Substitutions in a minibinder against a TtsA-like glycoside hydrolase

The target was a TtsA-like glycoside hydrolase family 108 domain-containing protein from a Bacteroidota bacterium.

Target sequence: MKEILKTIELEGGYVNNPNDPGGETKFGISKRWNPTVDVKNLTKEQAIEIYRVKYWNPLKLDTYTCIQFRWKLFDIAVNLGADDAVAFLKKIKNKDTVKGVKELMKLQVTKHVRVCQKDAKQIIFLMGKMNRALEDGEDLVQPKT

Starting binder: DPPDLSPEEWEASRARFEAKAARHGFDPLPVPSDDPAEQEREVRRIARGDPDRIIRGMVALFRLGVLRRLARRR

Predicted complex (target, then binder):
Amino acid sequence: MKEILKTIELEGGYVNNPNDPGGETKFGISKRWNPTVDVKNLTKEQAIEIYRVKYWNPLKLDTYTCIQFRWKLFDIAVNLGADDAVAFLKKIKNKDTVKGVKELMKLQVTKHVRVCQKDAKQIIFLMGKMNRALEDGEDLVQPKT
Amino acid sequence: DPPDLSPEEWEASRARFEAKAARHGFDPLPVPSDDPAEQEREVRRIARGDPDRIIRGMVALFRLGVLRRLARRR
Repeated sequence: MKEILKTIELEGGYVNNPNDPGGETKFGISKRWNPTVDVKNLTKEQAIEIYRVKYWNPLKLDTYTCIQFRWKLFDIAVNLGADDAVAFLKKIKNKDTVKGVKELMKLQVTKHVRVCQKDAKQIIFLMGKMNRALEDGEDLVQPKT
Repeated sequence: DPPDLSPEEWEASRARFEAKAARHGFDPLPVPSDDPAEQEREVRRIARGDPDRIIRGMVALFRLGVLRRLARRR
């Protein structure tokens, strides 16, 4: 599914940093949080199904018609956690629309900045997190060549 | 504790952020000072603002390299 695949690309490929307590990670899926998964040999199709079951289906994202909106909410759930995605959904005025994507974008930016206010060491990651926060999913409806 | 990004990767990331911000109409805030210490204090003021101010302020601060300097500091 294109929406989940976009987030997989943002999460990146296989890493195994011995200093990372999460352990092996591929497509944003870590051994620590998915102990029964063969992370090293994980295929994209398997990763899509994990994300569908864990994030997409519980948020009932198939009930939305705006591709950019439902992708953005999904990506926030993966990036910040499902609880933050639900909280953001409750705060925004415009649901299932591109206007709502901009509202979600602003909330995501604010959250990342607040993390840096509480822990200044996180500033080193802020540029990348801000870049992800401003992804709006337009490429899912108007693919670039 | 600086990021693993090379100077080229940092600049590419900054340019992408600025382009996305511009596409959504987030024009940079003016930064009134050339003083690095005042620029760093401005980061804290921007961080307490509303989301529009945060995005527009970060465009300006990234252009001036303020966050790159803060990221490199021990």

All structures and binding effects were computed rather than measured, and may be mistaken.

The first candidate, p.Asp1Ile, ranked about level with the starting design, which remained the baseline. Neither side chain made steady target contact from the binder's N-terminal loop. Nearby, binder Pro2 picked up target Phe125 while binder Pro3 released target Ile124.

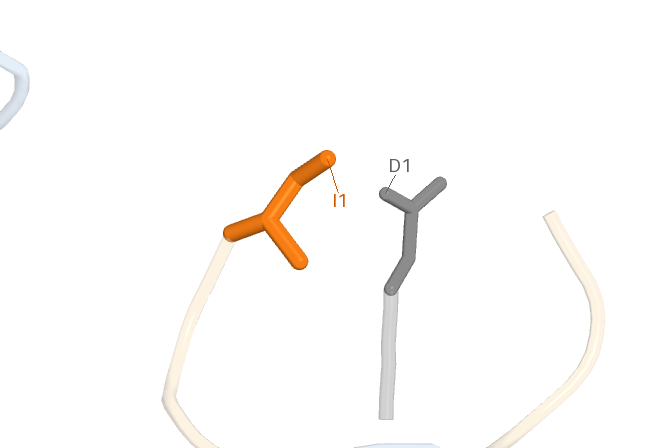
The p.Asp1Ile site, with the old binder overlaid on the new pose and no target residue near enough to draw (in close-ups, old side chains are gray, new ones orange and target residues blue). The close-ups each come from a single predicted structure, whose polar contacts are dashed; some don't hold up in repeat predictions, and the text doesn't count them.

The substitution p.Lys20Met, in the binder's first helix, was predicted to diminish binding. Lysine had hydrogen-bonded to target Asn131, packed against target Leu134 and formed a salt bridge with target Glu135. Methionine offered only packing, against the latter two, suggesting that a long nonpolar side chain suited this partly polar surface poorly.

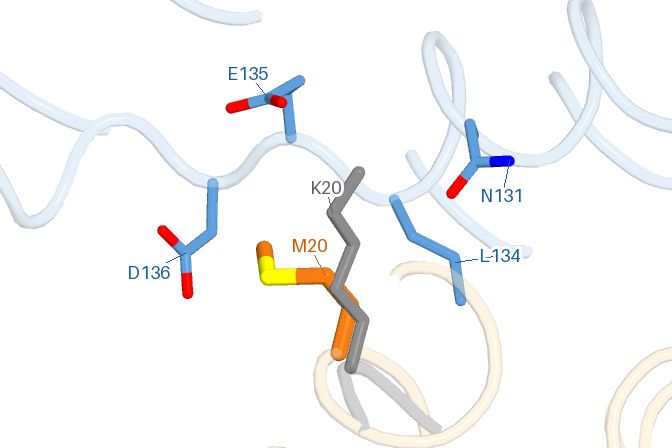
p.Lys20Met beside target Asn131, Leu134, Glu135 and Asp136.

Together, p.Phe17Leu and p.Phe26Val ranked far worse. Leucine preserved the first phenylalanine's contacts with target Met130, Asn131 and Leu134. Valine, in the loop after the first helix, lost the second ring's hold on target Lys102 and Lys106, and binder His24 lost its hydrogen bonds. The contacts pointed toward position 26, although neither substitution was isolated.

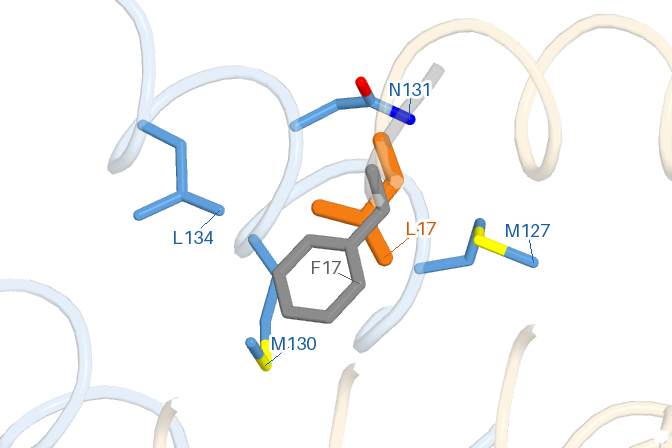
p.Phe17Leu with target Met127, Met130, Asn131 and Leu134.

A candidate combining p.Pro2Ile, p.Pro3Phe, p.His24Arg and p.Ala71Leu was computed to be unfavorable. The new residues at binder positions 2, 3 and 71 all lay against target Ile124. Arginine kept histidine's packing on target Met105 and turned its hydrogen bond with target Asp136 into a salt bridge. These apparently reasonable contacts did not explain the decline.

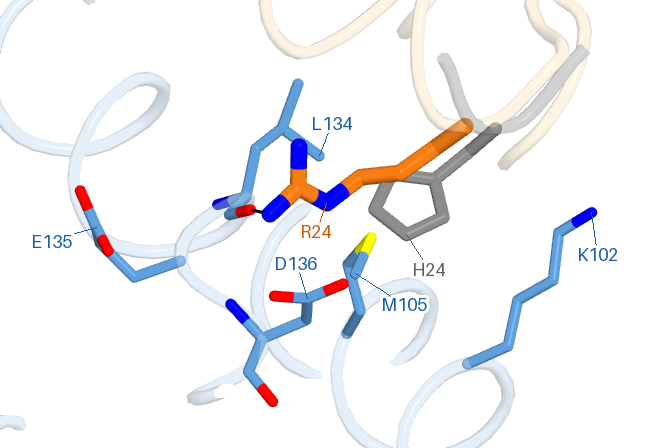
p.His24Arg among target Lys102, Met105, Leu134, Glu135 and Asp136.

The pair p.Asp1Glu and p.Lys20Phe was far inferior by the score, and its placement on the target was unreliable. Since binder position 1 had made no steady contact, the likelier cause was a bulky ring replacing lysine beside target Asn131 and Glu135.

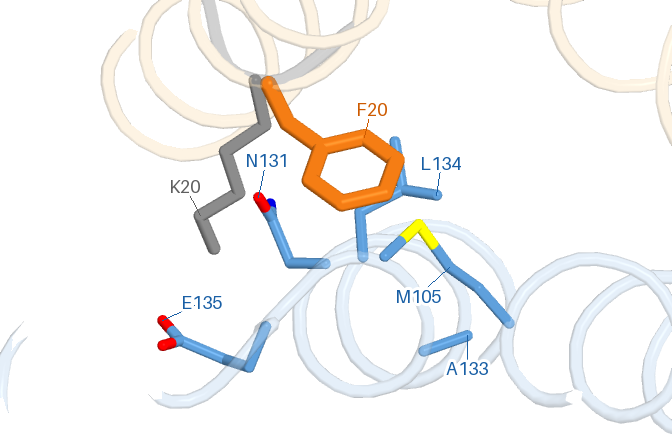
p.Lys20Phe overlaid on the earlier pose, with target Met105, Asn131, Ala133, Leu134 and Glu135.

At the start of the binder's third helix, p.Pro51Met ranked worse. Methionine retained proline's contact with target Lys106 and reached target Leu107, but binder Phe17 stopped packing against target Asn131. The longer side chain may have disturbed how the binder sat.

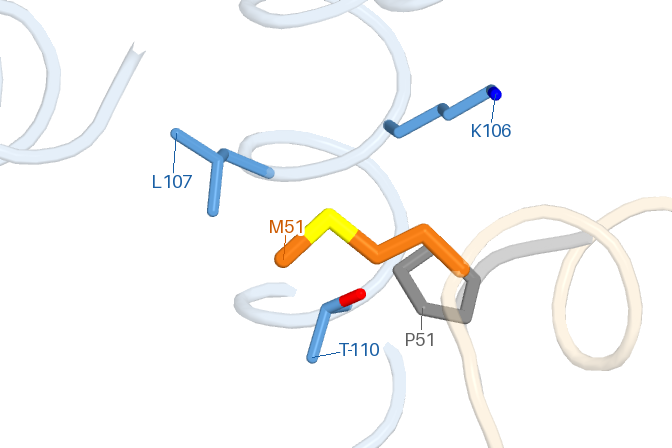
p.Pro51Met near target Lys106, Leu107 and Thr110.

Combining p.Pro3Gly with p.His24Asn was predicted to boost binding, and this candidate became the baseline. Glycine gave up proline's contact with target Ile124. Asparagine, compact and polar, preserved histidine's hydrogen bonds to target Lys102 and Asp136 and its packing on target Met105, which binder Phe26 now also touched. The benefit could not be assigned to either substitution alone.

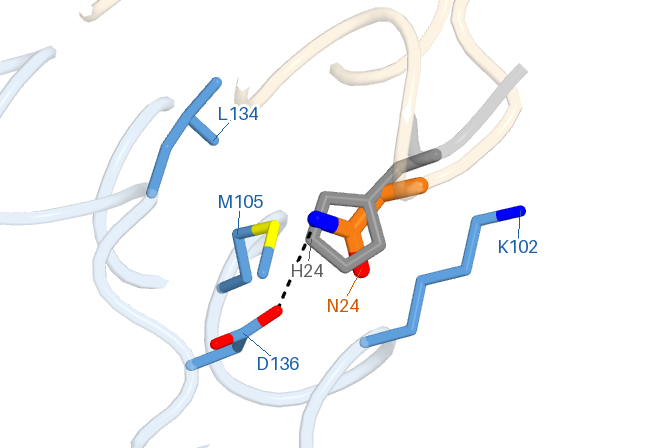
p.His24Asn with target Lys102, Met105, Leu134 and Asp136.

On that baseline, p.Pro51Gly was computed to be favorable and was carried forward. Where proline had rested on target Lys106, glycine only grazed Lys106, Val109 and Thr110. However, binder Ile54 gained packing on target Thr110, and binder Ile55 on target Lys106. Removing the side chain plausibly let the third helix settle against the target helix.

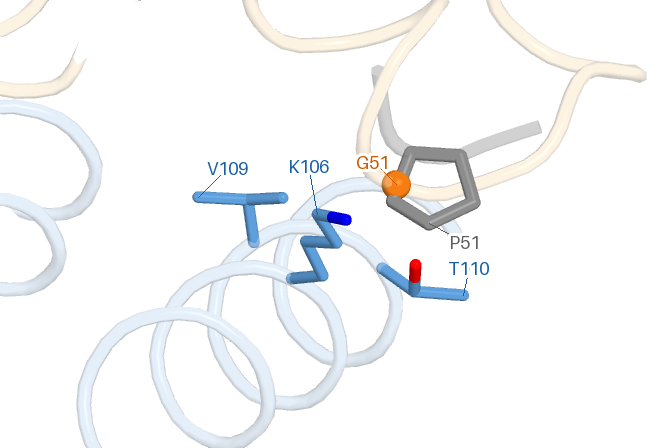
p.Pro51Gly facing target Lys106, Val109 and Thr110.

The next candidate carried p.Pro2Leu, p.Trp10Arg, p.Asn24His and p.Gly51Pro, and was inferior by the score. Leucine largely lost proline's contacts with target Ile124 and Phe125, and arginine scarcely reached target Met127, a nonpolar partner better matched to tryptophan. Histidine lacked asparagine's hydrogen bond to target Asp136. With proline restored at position 51, the packing recently gained by binder Ile54 and Ile55 disappeared.

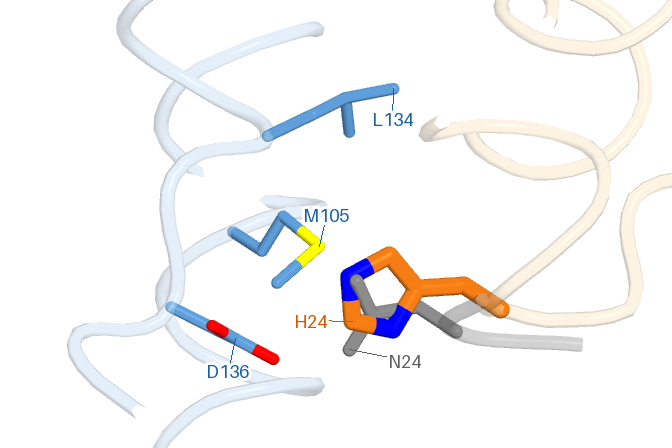
p.Asn24His beside target Met105, Leu134 and Asp136.

The set p.Lys20Leu, p.Phe26Tyr, p.Met58Gln and p.Phe62Leu was predicted to diminish binding. Leucine at position 20 forfeited lysine's polar bonds to target Asn131 and Glu135, while tyrosine traded target Lys102 for Met105. In the third helix, glutamine put a polar group against target Met130, and leucine at position 62 no longer reached that methionine. Poorer coverage of this hydrophobic patch may have contributed.

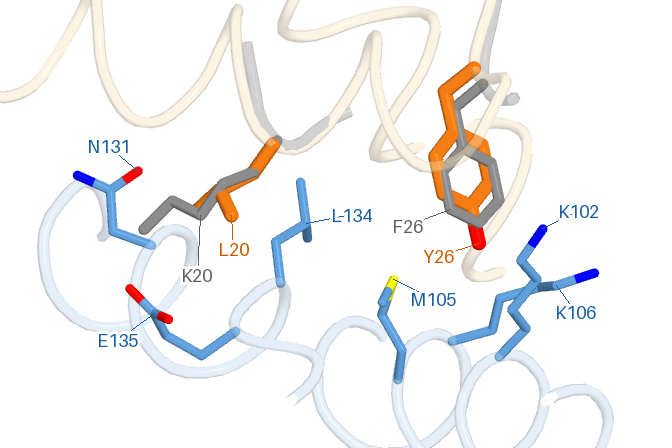
p.Lys20Leu and p.Phe26Tyr with target Lys102, Met105, Lys106, Asn131, Leu134 and Glu135.

With p.Ser13Gln, p.Phe26Glu, p.Ala47Leu and p.Asp52Glu, the binder ranked far worse and could not be positioned with confidence. The original residues had contacted the target at Met127 and Asn131 (serine), Lys102 and Lys106 (phenylalanine), Arg114 and Gln117 (alanine), and Lys106 (aspartate). Losing the ring was a plausible cause, but no dependable new contacts were available to check this.

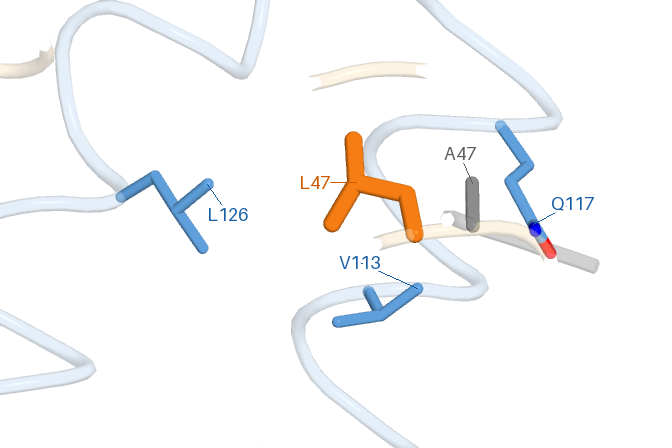
p.Ala47Leu near target Val113, Gln117 and Leu126.

Pairing p.Ser13Ile with p.Asn24His was computed to be unfavorable. Isoleucine, in the first helix, still packed on target Met127 and kept the backbone hydrogen bond to target Asn131, but lost serine's side-chain bond to it. Histidine preserved asparagine's contacts, so suspicion fell on the branched, nonpolar residue at position 13.

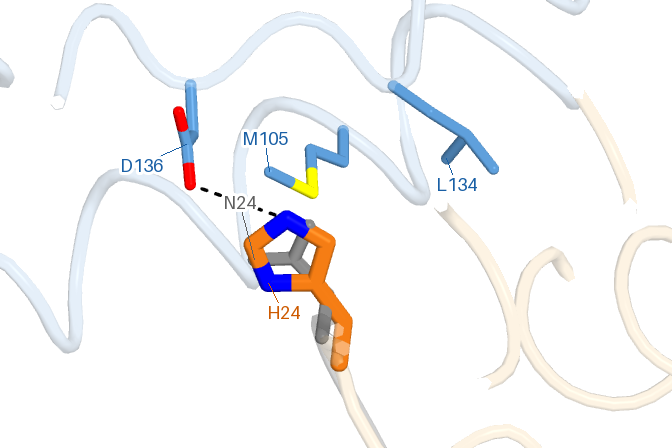
p.Asn24His against target Met105, Leu134 and Asp136.

A candidate with p.Ser13Gln, p.Lys20Ser, p.Asn24His and p.Leu64Ser was superior by the score and became the baseline. Glutamine also lacked serine's side-chain bond to target Asn131, so that bond was evidently dispensable. Serine at position 20 kept only lysine's packing on target Leu134, while binder Arg16 took over contact with target Asn131 and the salt bridge to Glu135. Histidine added packing on target Asp136, and position 64 made no steady contact before or after. Small, polar serine may have suited position 20, but individual contributions were unresolved.

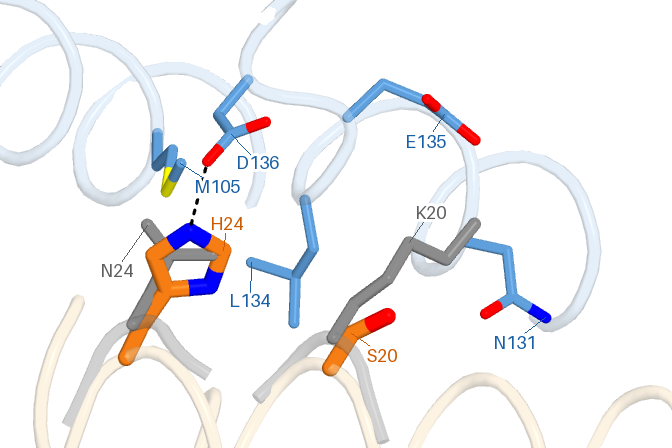
p.Asn24His and p.Lys20Ser with target Met105, Asn131, Leu134, Glu135 and Asp136.

Against this baseline, p.Arg23Ala, p.Ala47Leu, p.Ile54Leu and p.Leu67Ala together ranked worse. Truncating the arginine removed salt bridges to target Asp136 and Glu138, a likely cost beside this acidic stretch. Leucine at position 47 exchanged target Gln117 for Val113 and Ile123, leucine at position 54 kept isoleucine's partners, and the new fourth-helix alanine rested on target Ile123. Binder Ile55 and Phe62 also lost target Leu134 and Met130, respectively.

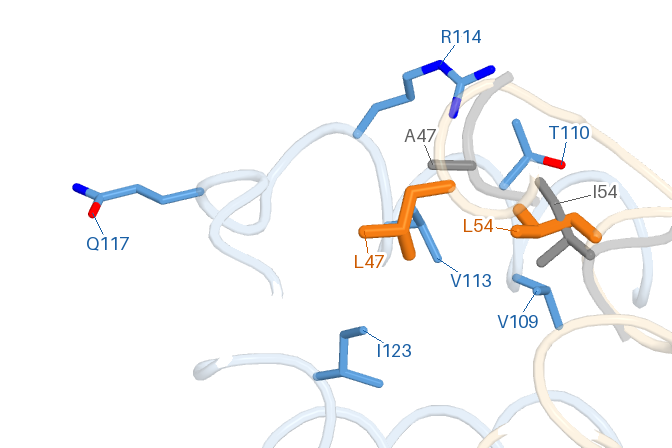
p.Ile54Leu and p.Ala47Leu with target Val109, Thr110, Val113, Arg114, Gln117 and Ile123.

On its own, p.Phe26Leu was predicted to diminish binding. Like valine earlier, leucine failed to maintain contact with target Lys102 and Lys106, and binder His24 again lost its hydrogen bonds to target Lys102 and Asp136. A broad ring lying along the lysines' hydrocarbon stems probably helped hold the neighboring histidine in place.

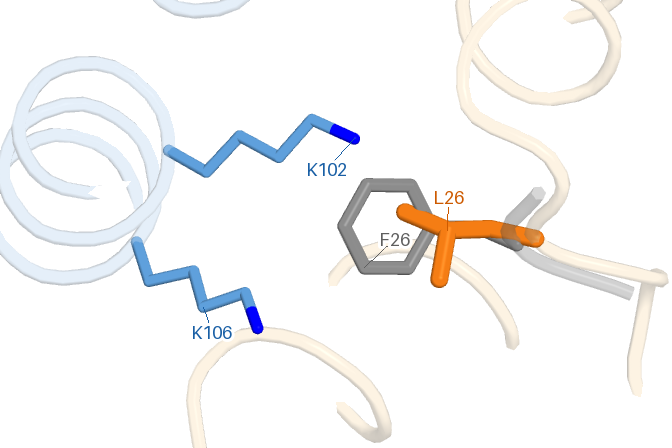
p.Phe26Leu beside target Lys102 and Lys106.

The combination p.Asp1Glu, p.Arg16Glu, p.Ala71Leu and p.Arg74Gln was computed to be strongly unfavorable. Glutamate at position 16 replaced the salt bridge to target Glu135 with a like-charge pairing, and glutamate at position 1 approached target Asp20, so repulsion was a reasonable explanation. Near the binder's C-terminus, leucine lost alanine's contact with target Ile124, and glutamine left target Ala120 and Lys121 for Ile123.

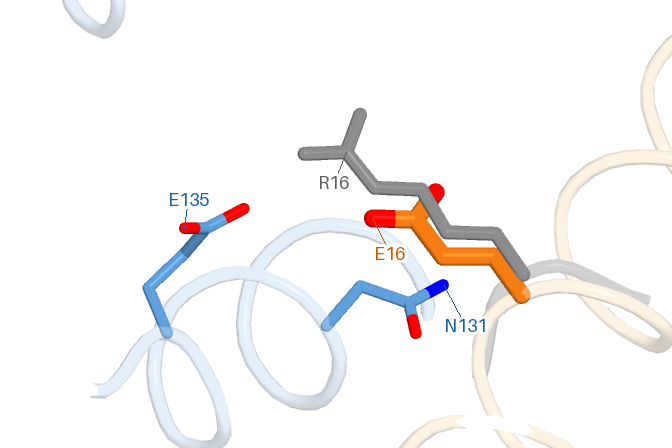
p.Arg16Glu next to target Asn131 and Glu135.

A candidate bearing p.Pro2Leu, p.Trp10Arg, p.Ile54Tyr and p.Ile55Val was far inferior by the score and yielded no trustworthy pose. Proline had only brushed the target, but tryptophan had covered target Met127, and the isoleucines had together packed against target Val109, Thr110, Val113 and Leu134. Enlarging one isoleucine and shortening the other may have spoiled that fit.

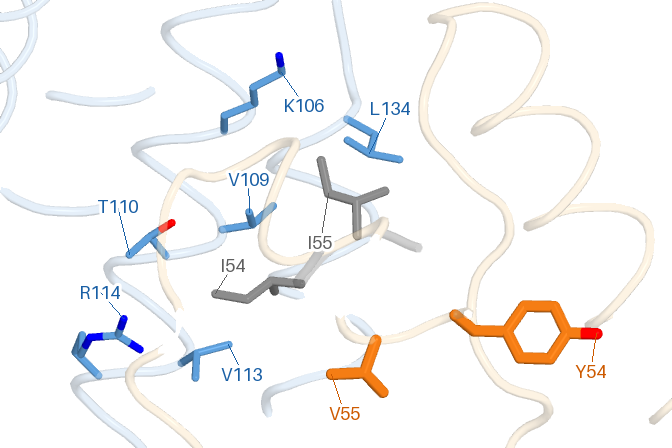
p.Ile54Tyr and p.Ile55Val overlaid on the earlier pose, with target Lys106, Val109, Thr110, Val113, Arg114 and Leu134.

The best design overall carried p.Pro3Gly, p.Ser13Gln, p.Lys20Ser, p.Pro51Gly and p.Leu64Ser, with binder His24 restored. It ranked far better than the start, and its interface was predicted with confidence.

Final binder: DPGDLSPEEWEAQRARFEASAARHGFDPLPVPSDDPAEQEREVRRIARGDGDRIIRGMVALFRSGVLRRLARRR

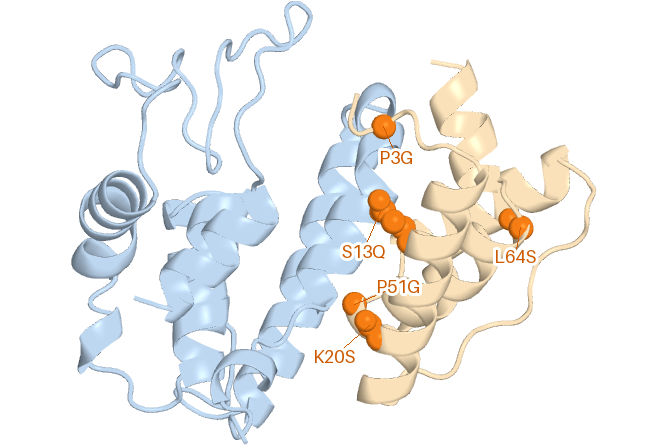
The final complex, with the target pale blue, the binder pale orange and side chains differing from the start as orange spheres.

Overall, the predictions favored hydrophobic coverage of the target's helices: binder Trp10, Phe17 and Phe62 over target Met127, Met130 and Leu134, and binder Ile54 and Ile55 around target Val109. The clearest single-substitution evidence supported phenylalanine at binder position 26, against target Lys102 and Lys106, and glycine at position 51. At the target's acidic edge, the preferred designs placed binder Arg16 by Glu135, binder Arg23 by Asp136 and Glu138, and a hydrogen-bonding histidine or asparagine at position 24. Small residues at binder positions 47 and 71 and polar ones at 13 and 20 accompanied the better rankings, though mostly on evidence from combined substitutions. The predictions disfavored large nonpolar residues at position 20, methionine at 51, loss of the ring at 26, and negative charge facing target Glu135.